Q: The target is a C2185-like N-terminal domain-containing protein from Clostridium, and the binder is a 79-residue minibinder.

Target sequence: MFKVIIFGTGKSANIVENMLNDKVEILAYSDNNQSKWRQKRNSKTIISPKQLNEYEYDYVIIGSQFNEEIYMQLVSIGVPSSKIFQFYKFADNYNNYYKNNIKYFLSVCENVELISTGISYSWFGFKCDVCEKKAFNFAFGSQDLFYDFFTVKHLFENYSEKMSCVKYALIGISYYSFQYDMSLSSMRGKVILYYDVLRNAHNFKEINRVYNEYDINRRVADKIFKKNADGNYEFKLEVPTLNEYEDNWLIGKKQANIDCNKNYPETVKENIQIVKDYIKFLEDHNVKPIIVVYPATKYYTENFSKRIEDEFHFIINQIEKKYNFQYIDCFRSDLFTDDDFRDVSHLNLRGAEKFTKILNEKIKW

Starting design: MRKISDKPVRDFTPEEIEYIGVAVAVFFFLRPPEEQTPDNLAKFLLEYQPDLNIDIDDRGRVIINLSPGGTRLVVEIRR

The predicted pose of the binder on its target:
Amino acid sequence: MFKVIIFGTGKSANIVENMLNDKVEILAYSDNNQSKWRQKRNSKTIISPKQLNEYEYDYVIIGSQFNEEIYMQLVSIGVPSSKIFQFYKFADNYNNYYKNNIKYFLSVCENVELISTGISYSWFGFKCDVCEKKAFNFAFGSQDLFYDFFTVKHLFENYSEKMSCVKYALIGISYYSFQYDMSLSSMRGKVILYYDVLRNAHNFKEINRVYNEYDINRRVADKIFKKNADGNYEFKLEVPTLNEYEDNWLIGKKQANIDCNKNYPETVKENIQIVKDYIKFLEDHNVKPIIVVYPATKYYTENFSKRIEDEFHFIINQIEKKYNFQYIDCFRSDLFTDDDFRDVSHLNLRGAEKFTKILNEKIKW
Amino acid sequence: MRKISDKPVRDFTPEEIEYIGVAVAVFFFLRPPEEQTPDNLAKFLLEYQPDLNIDIDDRGRVIINLSPGGTRLVVEIRR
Repeated sequence: MFKVIIFGTGKSANIVENMLNDKVEILAYSDNNQSKWRQKRNSKTIISPKQLNEYEYDYVIIGSQFNEEIYMQLVSIGVPSSKIFQFYKFADNYNNYYKNNIKYFLSVCENVELISTGISYSWFGFKCDVCEKKAFNFAFGSQDLFYDFFTVKHLFENYSEKMSCVKYALIGISYYSFQYDMSLSSMRGKVILYYDVLRNAHNFKEINRVYNEYDINRRVADKIFKKNADGNYEFKLEVPTLNEYEDNWLIGKKQANIDCNKNYPETVKENIQIVKDYIKFLEDHNVKPIIVVYPATKYYTENFSKRIEDEFHFIINQIEKKYNFQYIDCFRSDLFTDDDFRDVSHLNLRGAEKFTKILNEKIKW
Repeated sequence: MRKISDKPVRDFTPEEIEYIGVAVAVFFFLRPPEEQTPDNLAKFLLEYQPDLNIDIDDRGRVIINLSPGGTRLVVEIRR
């Protein structure tokens, strides 16, 4: 019998309660809201955080969206980190969309002829069911060239039968992609999703600490929660069109500045080699590489850094001298209108269907 | 397109969207595969957030409408 205190008495606590197995005893609830103290929930007292030390618990479950604040509070009053279960972090990590997408590919897809990799532009902008070839998309938001390549390498090396019909790889790339290393960026927390599958953290130096926290939460969840079969699902936030009432020129300028505020020559050097290795790997497997730059709105493209754009084209031109691939650059295409975009730089569903139809016509099959 | 819940569509905050996303993850954690259906997901979500506007489309995707401007959360069950 595991003894727990649930920190939080709101809507998230309802979810946590429903997940607990029959080996768990709730001793009390805790809440920072003083007006709730001494009240009852499920016949258990709601206590102040200072009363936690009056109980012999195995775990304190943070059942609140204020997870980080409450975690730091609990540590500061002496609760060992090994006794703190962070429900929102567990839920975030439980749905490993990268791992789940691979599981789905392996379990249900047959005779896939084209695979897509890339960052958010490819994730939103490539519509597999519209592609002329049977296609599958391995692109995800924040995914860099390193994980593009190592995903494909992993699939061919470990699941060669499943990859046996692949003849084309659509490599979605942005003009800033040579400057981008996810494992060194603000998005480096996502490395753990890839590490769970690939056991490769790239340049993320904190991986051991972060994976250890993930592992602690997983082990606690195994003890306290009902266990059922893993589900697999895709979860997307769809924005139908760009909001015409916002200052899209200012938004586009800010977004372009964020994306282009990069000067990382060692990252560029590594990414050039990654692209070369990716192309060579594909050729060694009789897969035709197709490098694609997705369209964006005028609000973004007119504010995009000339330095970054010129660097990209120079690099692509140098790679083309020694490597064989198709190159389709739609960044400034006039075939798209604001109605085709979900924001200043990403296609919506309508735009993705339109763009994928254009790809069908432009790709030399 | 089948309407499952016709509650008025309102603007949902990022915090509310996070809560809904966690509820989706929990549904797939708790339910055995034979119960992982679009209708059961919709019912589960309404238990935790009763004011949701929910459709199920012809492909069986669960659509949660999150703003009058058409922002929506789309959940596709994979088997």

How does this design sit on the target?

A: Its first helix lays V22, V26 and F29 against a largely nonpolar surface that includes target I15, M19, F87 and F90. Its fourth strand pairs with a target strand, through backbone hydrogen bonds from binder R72, V74 and E76 to target E238, K236 and E234. All structures and outcomes here are computed, with no measurements behind them. Each trial is compared with its parent, the best design so far.

Q: The first trial is F28→Q + E76→Y + R78→Q. Binder F28 rests on target G231 and Y233, E76 pairs with target E234, and R78 has contacts that include target N101, Y104 and a salt bridge to E234. Is this favourable or unfavourable for binding?

A: Strongly unfavourable, by prediction. No reliable bound structure emerges. Losing the aromatic packing or the salt bridge could matter, but the three substitutions cannot be separated.

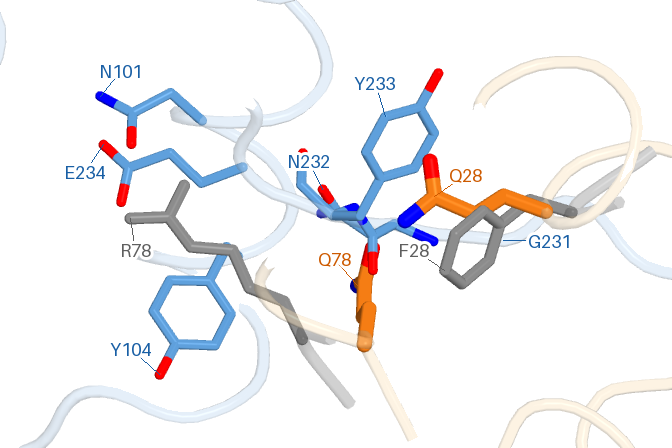
R78→Q and F28→Q laid onto the parent's pose, with old side chains gray, new ones orange, and target N101, Y104, G231, N232, Y233 and E234 blue. The close-ups each come from a single predicted structure, whose polar contacts are dashed; only those that persist from model to model count as bonds in the text.

Q: How would you rate E76→P alone? Binder E76 bonds to the backbone of target E234, with their negative charges close together.

A: Most likely very harmful, and the binder cannot be placed with confidence. Proline lacks an amide hydrogen and fits poorly in strands, so it probably disrupts the pairing, outweighing any relief from repulsion.

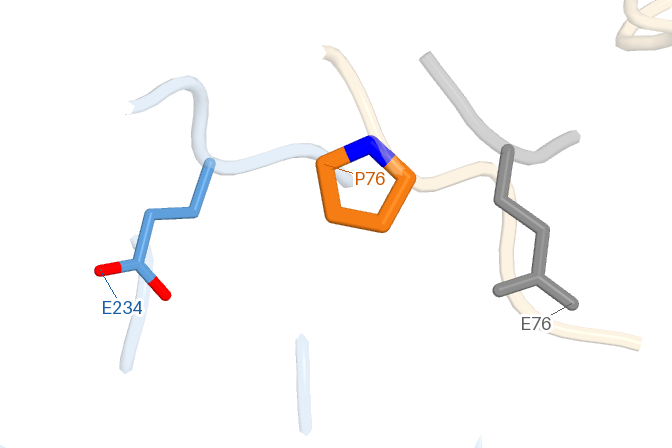
E76→P beside target E234.

Q: Binder R31, in a loop, only grazes target N228 and A229. Does R31→T make a better binder?

A: Yes, it is predicted to, and this variant becomes the parent. T31 just brushes target A229, so the contacts do not explain the gain.

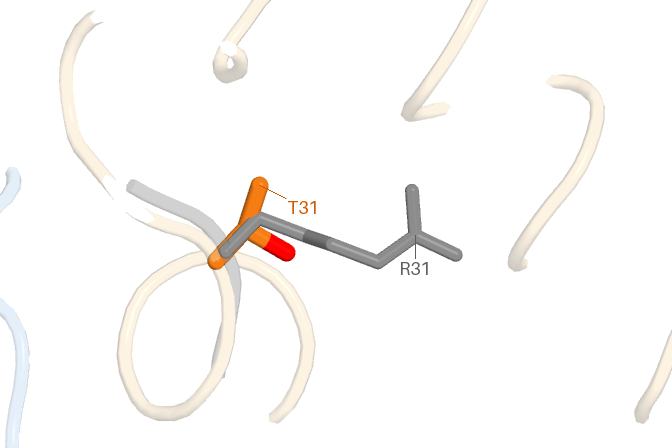
R31→T, with no target residue near enough to draw.

Q: Binder V26 sits against target I15, M19 and F87, T71 against target L237, and R72 holds target E238 by backbone bonding and a salt bridge. Is the interaction likely to be reinforced by V26→I + T71→V + R72→N?

A: No, it is predicted to be badly undermined, leaving no trustworthy pose. Isoleucine might crowd a snug site, and asparagine cannot keep the salt bridge, but no single substitution can be blamed.

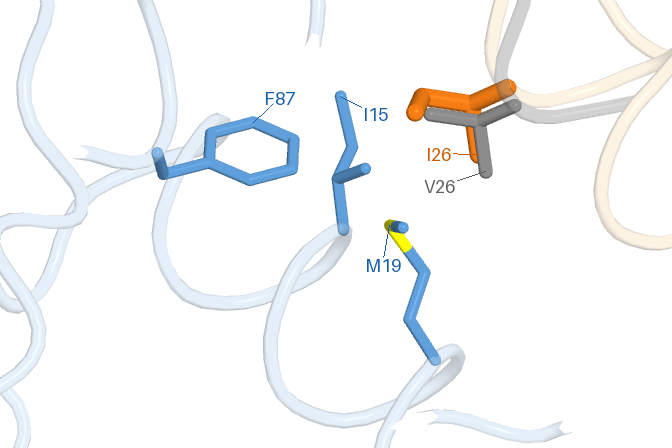
V26→I among target I15, M19 and F87.

Q: If the binder carried just T71→A, shortening the loop residue that leans on target L237, would binding get stronger?

A: No, predicted binding stays about the same, so the parent stands. A71 only skims target E238, V239 and P240, which suggests that the threonine's packing contributes little.

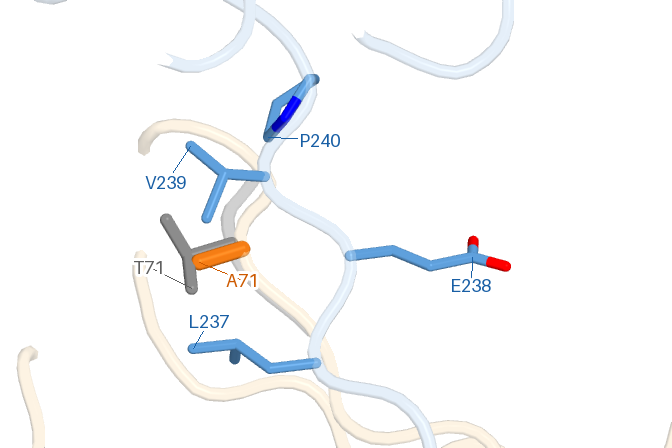
T71→A near target L237, E238, V239 and P240.

Q: In the first helix, binder E18 hydrogen-bonds to target Q65 and lies against target Y88. Is E18→Q favourable or unfavourable?

A: Favourable in the predictions, and it joins R31→T in the parent. Q18 keeps both contacts, so neither appears to need a charge. Elsewhere, binder F28 gains a backbone hydrogen bond with target G231, but the local contacts do not account for the improvement.

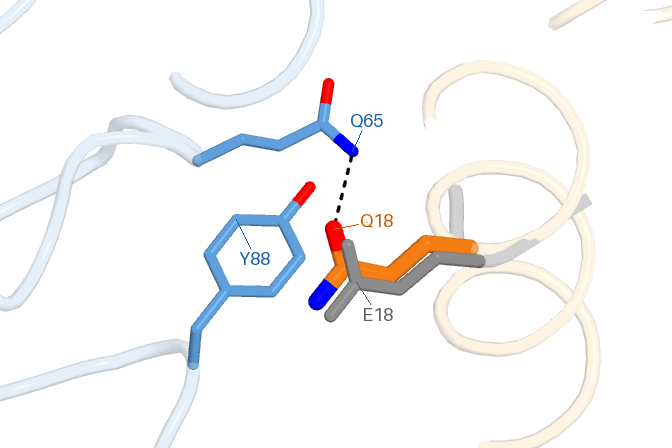
E18→Q with target Q65 and Y88.

Q: Binder F29, in the same helix, nestles among target M19, F90, Y94, F225 and N228. How does F29→Y rate?

A: Neutral, most likely, and it is not carried forward. Y29 keeps that packing and adds a hydrogen bond to the backbone of target K226. The bond may only repay the cost of taking a hydroxyl out of water.

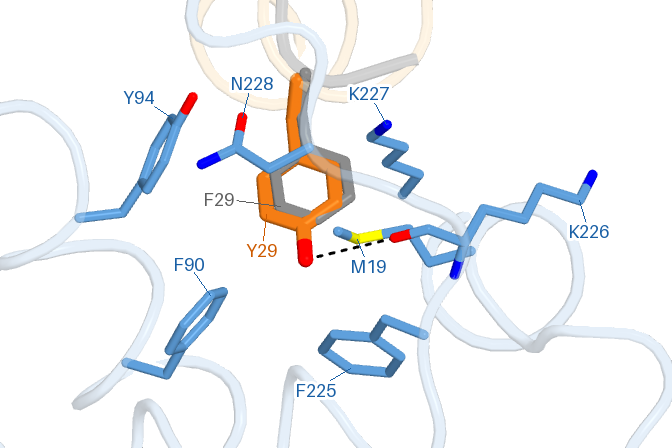
F29→Y among target M19, F90, Y94, F225, K226, K227 and N228.

Q: Next is Q18→E + F29→Y + L66→I. Binder Q18 contacts target Q65 and Y88, F29 occupies the site just described, and loop residue L66 scarcely reaches target L237. Does this make a better binder?

A: Yes, by prediction, and it becomes the parent. E18 keeps the same partners, and I66 remains peripheral. Y29 again bonds to the backbone of target K226, and now also touches target K227. Binder V24 gains packing with target F235, and binder R61 a salt bridge to target E238. Tyrosine alone looks neutral and position 18 reverses a gain, so I66 may subtly adjust the fit, but no variant isolates it.

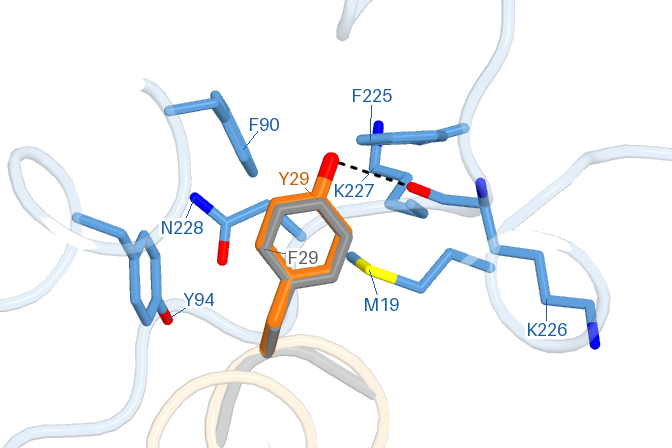
F29→Y in the combined variant, with target M19, F90, Y94, F225, K226, K227 and N228.

Q: Binder F28 lies on target G231 and Y233, and its backbone bonds to target Y94 and G231. Is F28→H likely to reinforce the interaction?

A: No, it is expected to leave it as is, and the parent stays. H28 lacks the bond to target Y94 but retains the other contacts. Another flat ring seems to serve about as well.

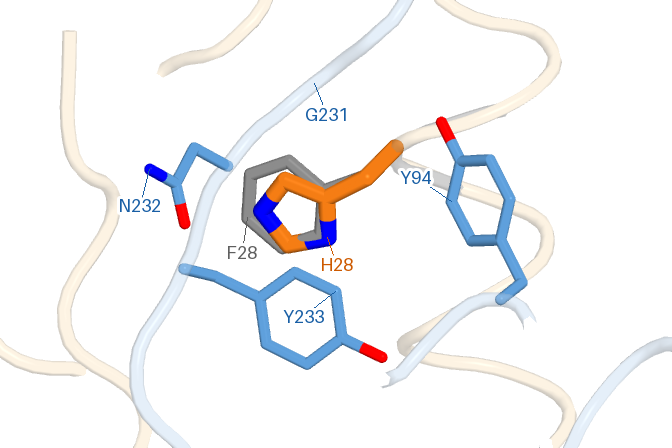
F28→H with target Y94, G231, N232 and Y233.

Q: Binder V74 pairs with the backbone of target K236 and touches target E238. Would V74→E strengthen binding?

A: No, computed binding is much the same, so valine stays. E74 keeps the pairing but puts a negative charge near target E238, which loses its salt bridges to binder R61 and R72. Binder Y29 also loses contact with target K227, and binder R59 nears the like-charged target K127. Backbone pairing may matter more here than those salt bridges.

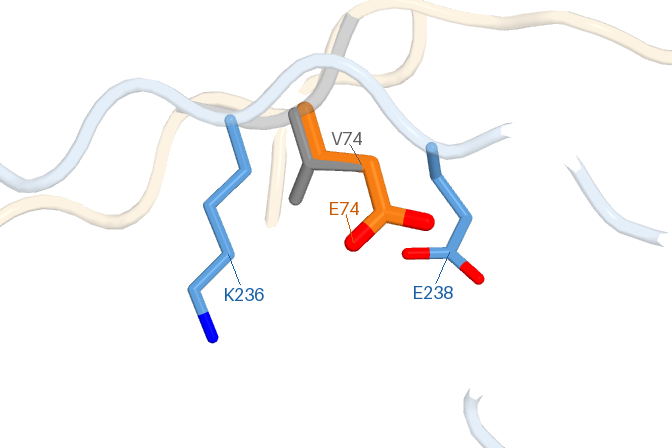
V74→E beside target K236 and E238.

Q: Binder A25, in the first helix, makes only glancing contact with target A91, Y94 and Y233. Is A25→D favourable or unfavourable?

A: Unfavourable, as modelled, so it is dropped. D25 hydrogen-bonds to target Y233, and binder P33 meets target A229. However, binder F28 and Y29 lose their bonds to the backbone of target G231, K226 and A229, and binder E18 approaches the like-charged target D92. A carboxylate in this mostly nonpolar space probably shifts the helix.

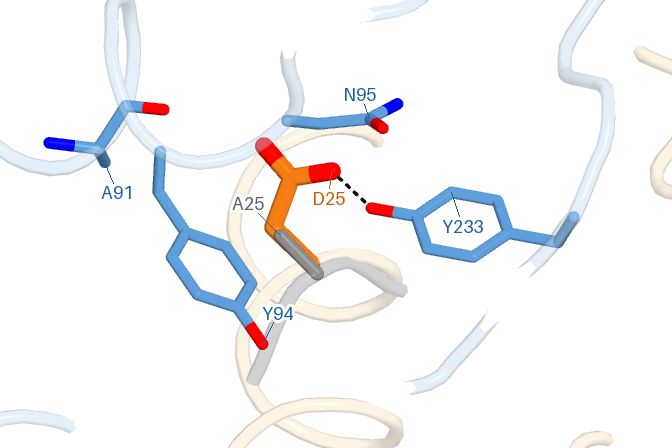
A25→D among target A91, Y94, N95 and Y233.

Q: Binder Y19, earlier in that helix, rests against target K11 and I15. How would you rate Y19→F?

A: Most likely neutral, leaving the parent unchanged. F19 keeps both contacts, so the ring seems sufficient without its hydroxyl.

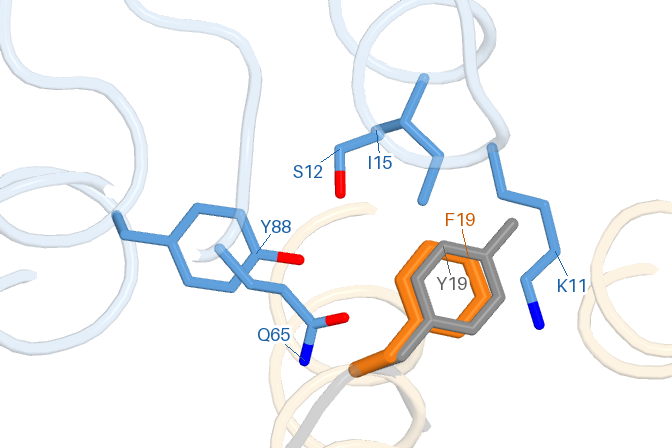
Y19→F with target K11, S12, I15, Q65 and Y88.

Q: One turn along, binder A23 hardly reaches target I15. Does A23→L make a better binder?

A: No, it is predicted to be about the same, and is not kept. L23 does settle against target I15, but binder Y48 loses its packing with target N14, so the two effects may cancel.

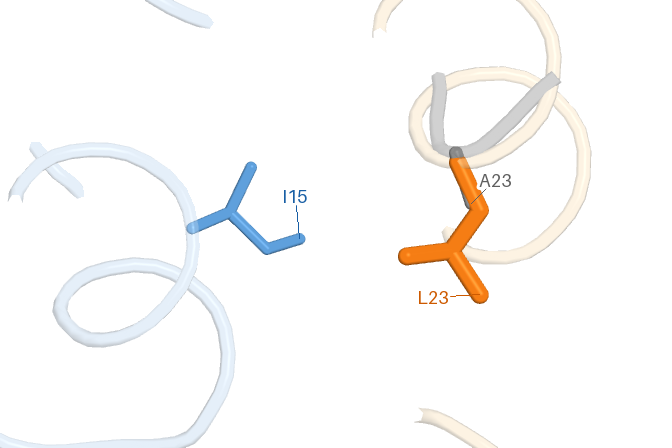
A23→L beside target I15.

Q: Which design ranks best overall?

A: The one from the eighth trial, which differs from the start by F29→Y + R31→T + L66→I, with position 18 back at glutamate. It is predicted to bind far better than the start, with a confidently modelled interface.

Final design: MRKISDKPVRDFTPEEIEYIGVAVAVFFYLTPPEEQTPDNLAKFLLEYQPDLNIDIDDRGRVIINISPGGTRLVVEIRR

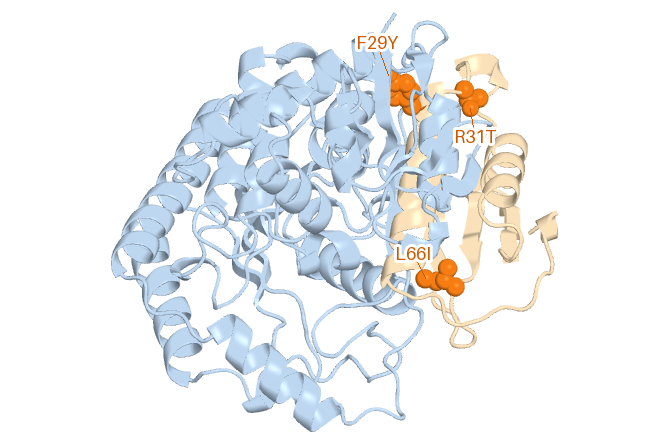
The whole final complex, with the target pale blue, the binder pale orange, and the side chains of F29→Y + R31→T + L66→I as orange spheres.

Q: What does this target want from a binder?

A: The predictions favour a nonpolar helix face alongside an intact pairing strand. On the helix, binder V22, V26 and L30 supply aliphatic packing around target I15, M19 and F87. Rings suit binder positions 19 and 29, as phenylalanine or tyrosine, and 28, as phenylalanine or histidine. Glutamate or glutamine at 18 reaches target Q65, with glutamine ahead when compared alone, and threonine is preferred to arginine at 31.

On the strand, binder positions 72, 74 and 76 provide backbone bonds, while L73 and V75 cover target F235, and binder R78 adds a salt bridge to target E234 just beyond. The predictions argue against proline at 76 and aspartate at 25. Substitutions at 26, 72 and 78, and glutamine at 28, warrant caution, although their poor results come only from combinations. Extra contacts alone, as at 23, need not improve predicted binding.